Mutational analysis of a minibinder against a YbjN domain-containing protein

The target was a YbjN domain-containing protein from Cyanobacteriota.

Target sequence: MAISFVNHAQELTYNRTLDYLKSSMFKDSMHVLEDEPKFNLLYKETTLIEVEVLPWEIHPWEDSEVAIVRASSHITVGSTVDADLIQFLLSENRKMRFGAFQLDEAGQILFVHSILGGENMDLLELESCLLSVAAIATRYDDIITATSPYSA

Starting minibinder sequence: EEELSYADAEEIIDELLSERVFDEVADEDDDDPDDVVSAVAPLLARFAMYAASMDPDSFNYFLYQLYKRVMKRVKNPKVKKRIREIFFQLLR

Backbone model:
């Protein structure tokens, strides 16, 4: 089954992202899904980065086709995500120049950073986005696991 | 609800990591990678079966949690490489 793109901006952004990844540090540590505009990447063999190419619908201007690249990584917090941890990570968002910790619909923690796609998507910005998500996810996984009495 | 909860998934991960066959292979440096993969691959497949009803994001999250814990315990680089390949094959 092939990917069904919503608009040309999404398709262009996807193809540019794929081309970048194939020649990047992730070329031997990526998984390209066959039927979704999504990539799974491993950073340093252990940190999973999920990359989605999405149409941008939050602030639609009717005549504009816009897409983004969204990179995210779930944070390992052991068996418990409690209110104190959530408050800590929310306050840590103040230190982030780009991206933020978020809760997904199931209440698990991830760090997310998105960039604008399109014909003029800056590949250095794309690389920075992926590495920032990887570095933040790796760092906070280590910190939370090392200091939490609730780590499994 | 009939969906696997996050607490239930964490319990399943703990049970899988306590399997005796896993303990026998996880600490050895010189094991034949194919033999070790044959012992570990069923654990990953069993987890994928338990989590099959989850949405893709939740499934990937728990598979990733299991992967990280397995990779902390496995020492043999050849086994790590094979487990990584299996992990990617299971991701949604």
């Amino acid at each position: 089954m092939a990917i069904s793109f919503v608009n040309h901006a999404q398709e262009l952004t996807y193809n540019r992202t794929l081309d970048y990844l194939k020649s990047s540090m992730f070329k031997d540590s990526m998984h390209v899904l066959e039927d979704e505009p999504k990539f799974n990447l491993l950073y340093k063999e252990t940190t999973l980065i999920e990359v989605e190419v999405l149409p941008w619908e939050i602030h639609p201007w009717e005549d504009s086709e816009v897409a983004i690249v969204r990179a995210s990584s779930h944070i390992t917090v052991g068996s418990t995500v409690d209110a104190d941890l959530i408050q800590f990570l929310l306050s840590e968002n103040r230190k982030m120049r780009f991206g933020a910790f978020q809760l997904d619909e199931a209440g698990q923690i991830l760090f997310v950073h998105s960039i604008l796609g399109g014909e003029n998507m800056d590949l250095l910005e794309l690389e920075s986005c992926l590495l920032s998500v990887a570095a933040i996810a790796t760092r906070y996984d280590d910190i939370i696991t090392a200091t939490s009495p609730y780590s499994a | 609800e009939e969906e696997l909860s996050y607490a239930d998934a964490e319990e399943i991960i703990d049970e899988l990591l306590s399997e005796r066959v896993f303990d026998e292979v996880a600490d050895e440096d010189d094991d034949d990678p194919d033999d070790v993969v044959s012992a570990v691959a069923p654990l990953l497949a069993r987890f994928a079966m338990y989590a099959a009803s989850m949405d893709p994001d939740s499934f990937n999250y728990f598979l990733y949690q299991l992967y990280k814990r397995v990779m902390k315990r496995v020492k043999n680089p050849k086994v790590k490489k094979r487990i990584r390949e299996i992990f990617f094959q299971l991701l949604r």

All structures and effects on binding were obtained by computation, not by experiment.

The first variant changed Tyr64 to Asn in helix 4 of the binder. The tyrosine had rested against target Thr47 and Leu48 and hydrogen-bonded to the backbone of Thr46 and Leu48. The mutation was predicted to improve binding, and the variant became the baseline. Asn64 kept the Thr46 bond and the Leu48 contact while the pose shifted, bringing binder Lys68 against target Thr46 and separating binder Arg84 from its salt-bridge partner, target Glu45. A smaller polar side chain may have allowed a better overall fit.

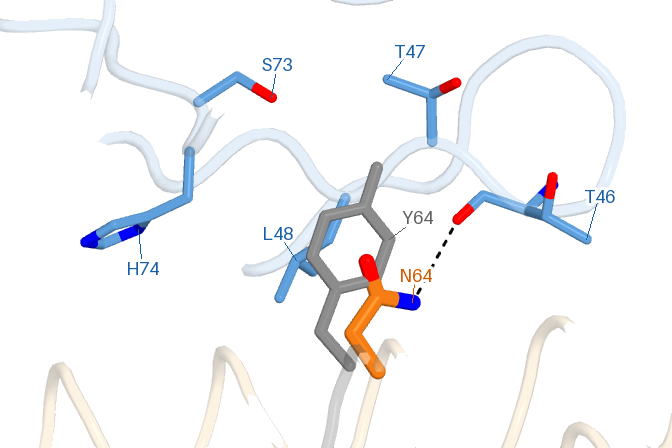
Tyr64 to Asn near target Thr46, Thr47 and Leu48, with the old side chain gray, the new one orange and target residues blue. The close-ups each come from a single predicted structure, whose polar contacts are dashed; a bond that most other predictions lack is treated as absent in the text.

Phe87 to Val was combined with Phe88 to Trp in helix 5. Both rings had touched target Leu42, and Phe88 also covered Ser29, Met30, His31 and Asn40. For this pair, predicted binding was far lower, and the baseline was retained. No reliable complex emerged. Shrinking one ring and enlarging its neighbor may have spoiled the packing around Leu42, although neither mutation was tested alone.

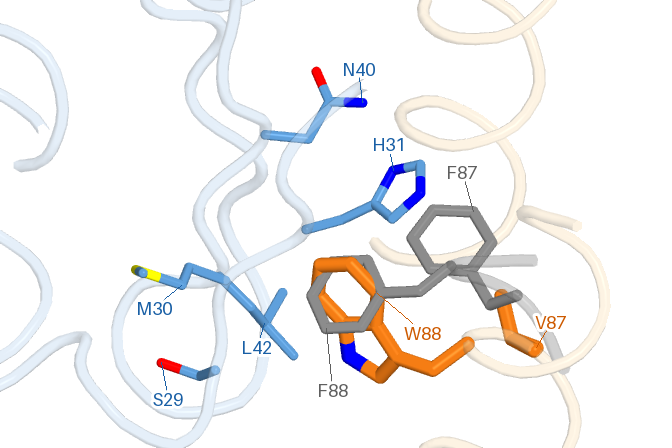
Phe87 to Val and Phe88 to Trp beside target Ser29, Met30, His31, Asn40 and Leu42.

Arg92 to Asn altered the binder's C-terminal residue, whose backbone had hydrogen-bonded to target Lys38. The variant was predicted to lose much of its affinity and was discarded. It could not be placed on the target with confidence. Asparagine can make the same backbone bond, so the known contact did not explain the loss.

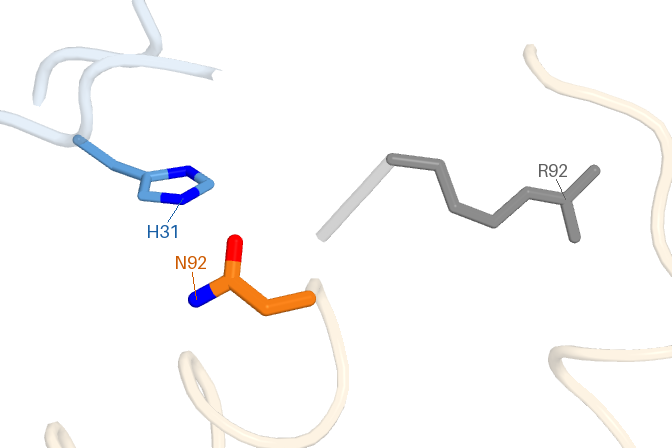
Arg92 to Asn near target His31, with the variant overlaid on the baseline pose.

Arg69 to Glu was paired with Arg84 to Gln. Arg69 had no persistent target contact, and Arg84 lay against target Leu42. The pair was predicted to be beneficial for binding, and both mutations entered the baseline. Gln84 still touched Leu42, Glu69 remained uninvolved, and binder Lys81 gained a hydrogen bond to the backbone of target Asp28. With its salt bridge already gone, position 84 apparently needed no charge, but the gain could not be assigned to either mutation.

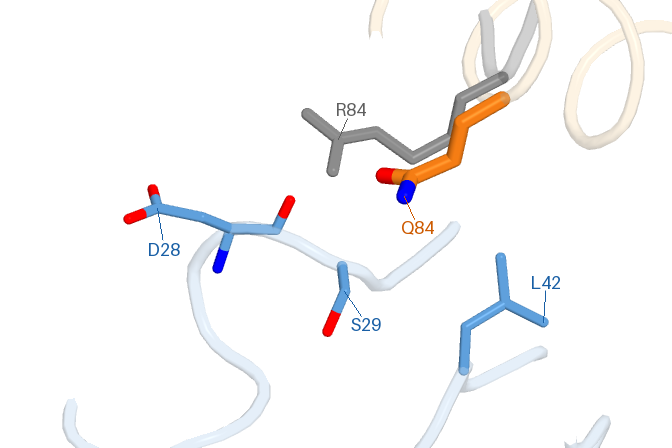
Arg84 to Gln beside target Asp28, Ser29 and Leu42.

The next variant combined Tyr6 to Met, Lys72 to Met, Arg73 to Ala and Gln84 to Ala. Tyr6, in helix 1, had contacted target Ala106 and Gln108, and Gln84 had contacted Leu42, while the other residues had no lasting partners. The combination was flagged as probably far looser than the baseline in the prediction and was dropped. Its binding mode was unresolved. Reduced packing at position 6 or 84 was plausible, but no single cause was isolated.

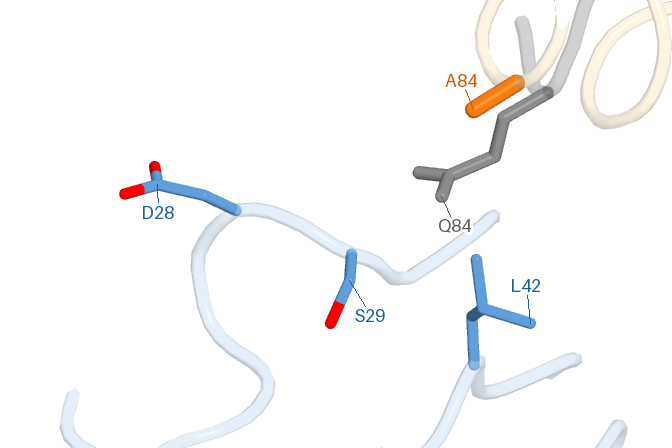
Gln84 to Ala beside target Asp28, Ser29 and Leu42.

Tyr61 to Asn replaced a helix 4 ring that had leaned on target His74 and Gln108 and hydrogen-bonded to the Val77 backbone. With this mutation, the binder was predicted to be an essentially unchanged partner, and the baseline stayed. Asn61 kept the His74 contact and bonded to the Thr76 backbone instead, while binder Phe62 reached target Val77. These contacts may have compensated for the missing ring.

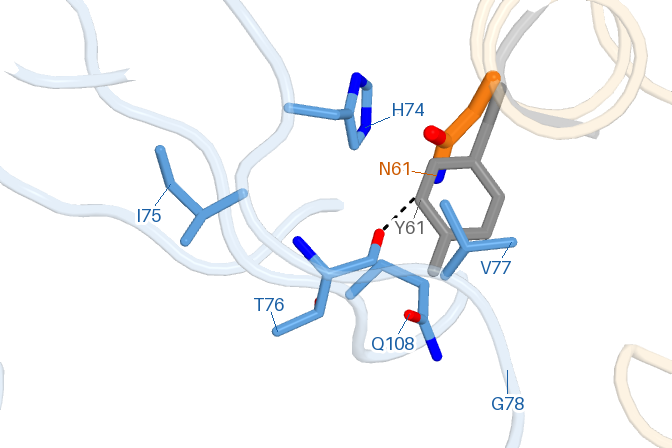
Tyr61 to Asn near target His74, Thr76, Val77 and Gln108.

Tyr61 to Asn was then combined with Arg92 to Asn, altering the residues that contacted target His74, Val77 and Gln108 and, through the backbone, Lys38. The pair was predicted to weaken binding greatly and was not kept. No dependable pose was found. Given the single variants, Asn92 was the likely cause.

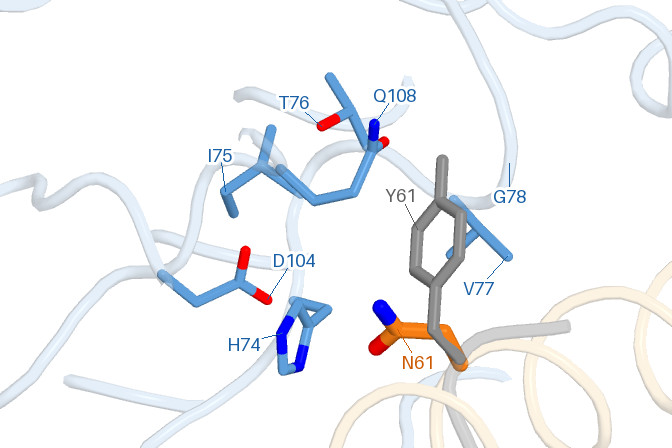
Tyr61 to Asn near target His74, Val77, Asp104 and Gln108.

Glu10 to Asp shortened a helix 1 side chain that had only grazed target Gly78. For this mutation, predicted binding was steady, and the baseline was unchanged. Asp10 nestled against Gly78 and Ser79 and hydrogen-bonded to Tyr150 and to both the backbone and side chain of Ser79, while binder Tyr6 left target Gln108. The shorter acid seemed to fit this loop, but the cost of shedding water may have offset its new bonds.

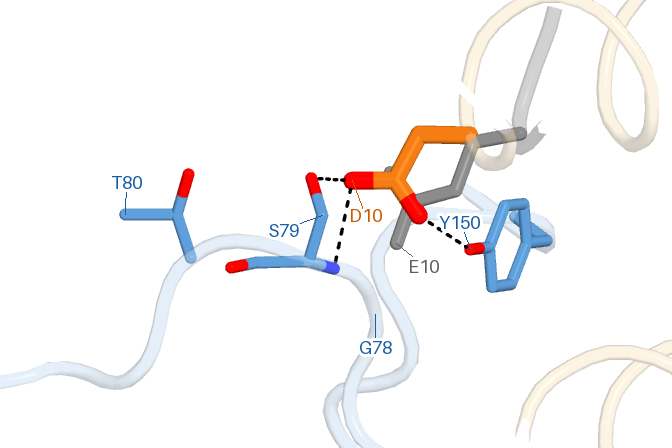
Glu10 to Asp near target Gly78, Ser79, Thr80 and Tyr150.

Met71 to Gln changed a helix 4 residue that had packed against target Thr46. The variant was predicted to lose affinity and was set aside. Gln71 still touched Thr46, but the salt bridge between binder Lys80 and target Glu45 disappeared. That loss, or a polar amide being a poorer partner for the threonine methyl group, may have been responsible.

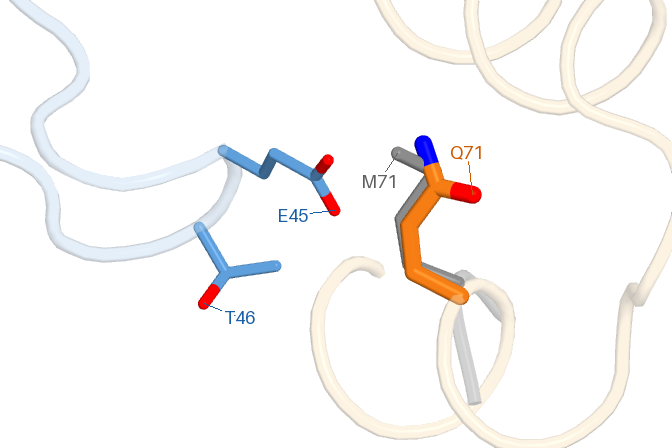
Met71 to Gln beside target Glu45 and Thr46.

Asp14 to Tyr was tested with Lys81 to Leu. Asp14 had no regular target contact, whereas Lys81 hydrogen-bonded to the backbone of target Asp28. The pair was predicted to be strongly detrimental to binding and was not adopted. Neither new residue engaged the target, and leucine's side chain could not supply the bond. Binder Tyr6, Met71 and Lys80 also lost contacts with target Gln108, Thr46 and Glu45, respectively, suggesting a wider disturbance that could not be traced to one mutation.

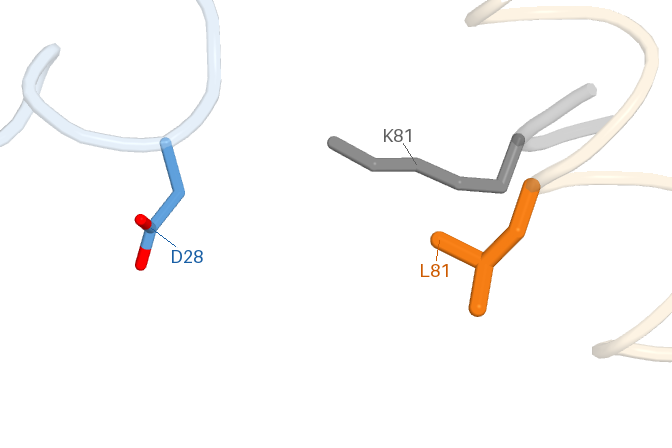
Lys81 to Leu near target Asp28.

Glu3 to Lys, Glu10 to Asp, Asp57 to Arg and Tyr61 to Asn were introduced together. Glu3 had no consistent partner, Glu10 skimmed target Gly78, Asp57 in helix 4 sat near the like-charged Glu50, and Tyr61 contacted His74, Val77 and Gln108. The prediction flagged this variant as probably tighter, and it became the baseline. Arg57 formed a salt bridge with target Glu52 and lay against His74, albeit near the positive Arg70. Asp10 bonded to Ser79, Asn61 touched His74, and Lys3 stayed out of contact. Binder Phe62 settled onto target Gly78 and Ser79, while Lys81 lost its bond to Asp28. Because Asp10 and Asn61 had each been neutral, replacing repulsion with attraction at position 57 was an appealing explanation, but it was not isolated.

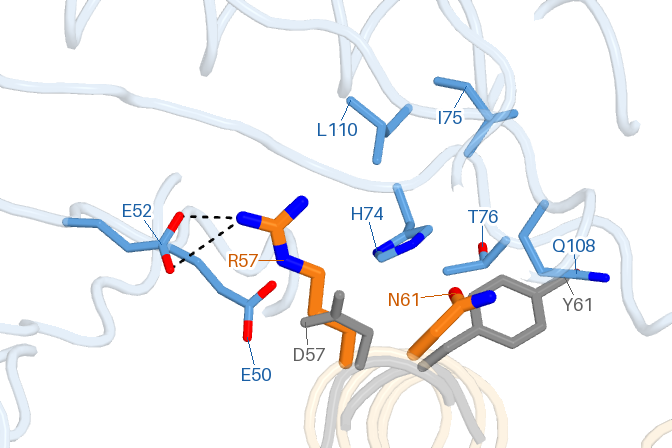
Asp57 to Arg and Tyr61 to Asn near target Glu50, Glu52, His74 and Gln108.

Tyr6 to Leu replaced a ring that now contacted only target Ala106. The modelled binder was an equivalent partner for the target, and Tyr6 was retained. Leu6 touched Ser79, Ala106 and Gln108, suggesting that a branched aliphatic side chain could stand in for the ring.

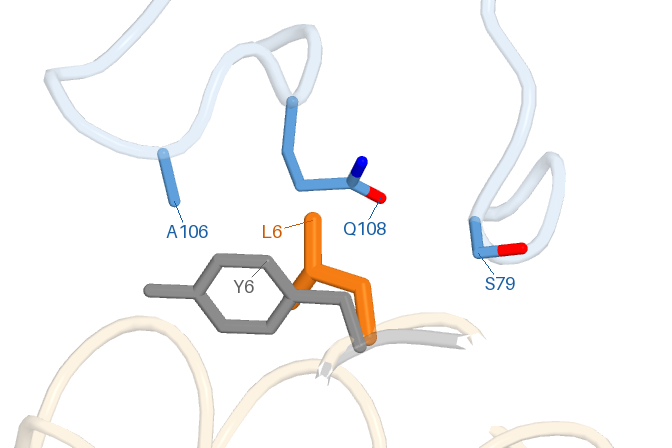
Tyr6 to Leu beside target Ser79, Ala106 and Gln108.

Phe62 to Leu removed a ring that had covered target Gly78, Ser79 and Gln108. It had no clear effect on predicted binding and was not carried forward. Leu62 only brushed Val77, and binder Asp10 lost its bonds to Ser79. Binder Tyr6 reached target Gly78 and Gln108, however, and Asn61 bonded to the Thr76 backbone, perhaps making up the difference.

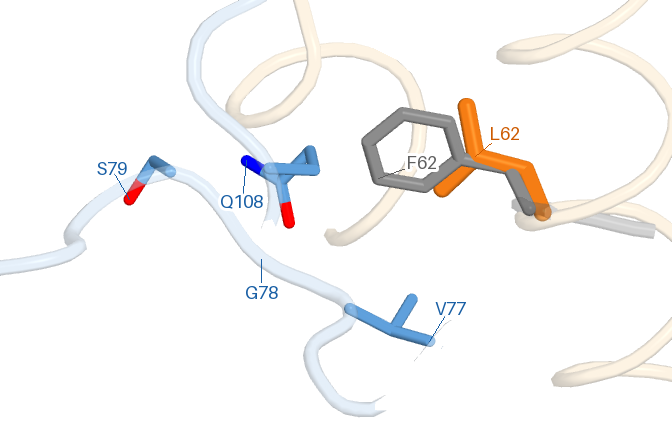
Phe62 to Leu near target Val77, Gly78, Ser79 and Gln108.

Arg57 to Glu was combined with Phe62 to His. Arg57 had paired with target Glu52 and touched His74, and Phe62 had covered Gly78, Ser79 and Gln108. For this variant, predicted binding was lower, and the baseline stood. Glu57 lay near the like-charged target Glu105, and His62 moved to Val77 and Tyr150, hydrogen-bonding to the latter. Binder Tyr6 and Asp10 also lost contacts. Trading a salt bridge for repulsion plausibly contributed, although the histidine could not be excluded.

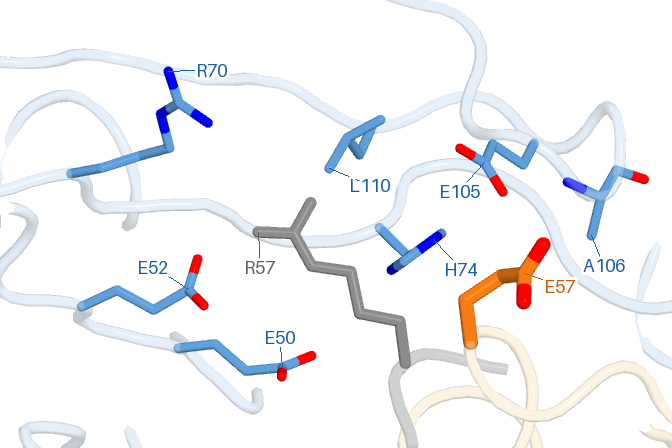
Arg57 to Glu near target Glu50, Glu52, Arg70, His74 and Glu105.

Phe62 to His was also paired with Arg92 to Asn, at the positions contacting target Gly78, Ser79 and Gln108 and, through the backbone, Lys38. The variant was predicted to lose a great deal of affinity and was discarded. As with every Asn92 variant, no trustworthy pose emerged, which pointed to that mutation and left the effect of His62 uncertain.

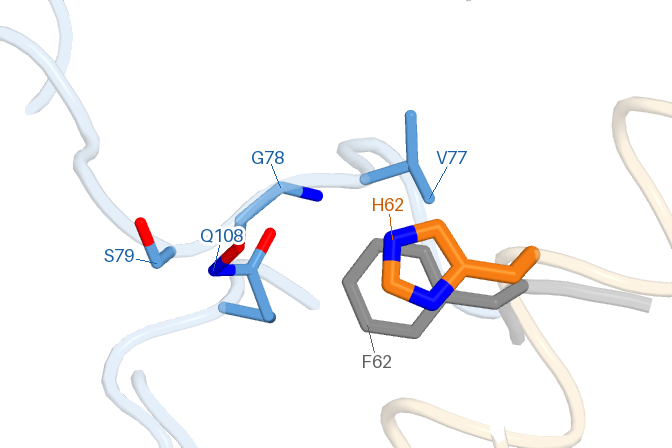
Phe62 to His near target Val77, Gly78, Ser79 and Gln108.

The best design carried Glu3 to Lys, Glu10 to Asp, Asp57 to Arg, Tyr61 to Asn, Tyr64 to Asn, Arg69 to Glu and Arg84 to Gln. It had a confidently modelled interface and was predicted to bind far better than the starting design.

Final sequence: EEKLSYADADEIIDELLSERVFDEVADEDDDDPDDVVSAVAPLLARFAMYAASMDPRSFNNFLNQLYKEVMKRVKNPKVKKRIQEIFFQLLR

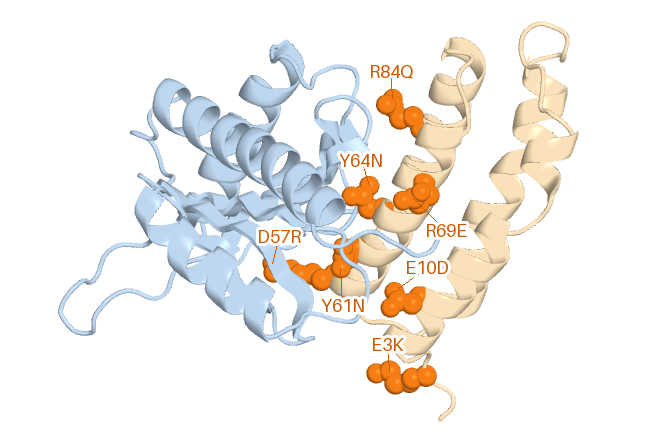
The final complex, with the target pale blue, the binder pale orange and side chains differing from the start shown as orange spheres.

Overall, the predictions favored an interface carried by binder helices 4 and 5. Its nonpolar side placed Tyr67, Phe87 and Phe88 on target Leu42, Leu91 on Leu48, and Met71 on Thr46. Its polar side used a compact Asn64 at the target Thr46 backbone, Asn60 at Glu50, and positive residues at positions 57, 68 and 80 opposite target Glu52, Asp141 and Glu45. Of these positions, only 64 and 71 were mutated alone. Around target His74 to Ser79 and Ala106 there was more freedom, with Tyr or Leu accepted at binder position 6, Glu or Asp at 10, Tyr or Asn at 61, and Phe or Leu at 62. The predictions argued against Asn92, Gln71 and, less directly, an acid at position 57. They also disfavored Val87 with Trp88, Tyr14 with Leu81, and the combination of Met6, Met72, Ala73 and Ala84.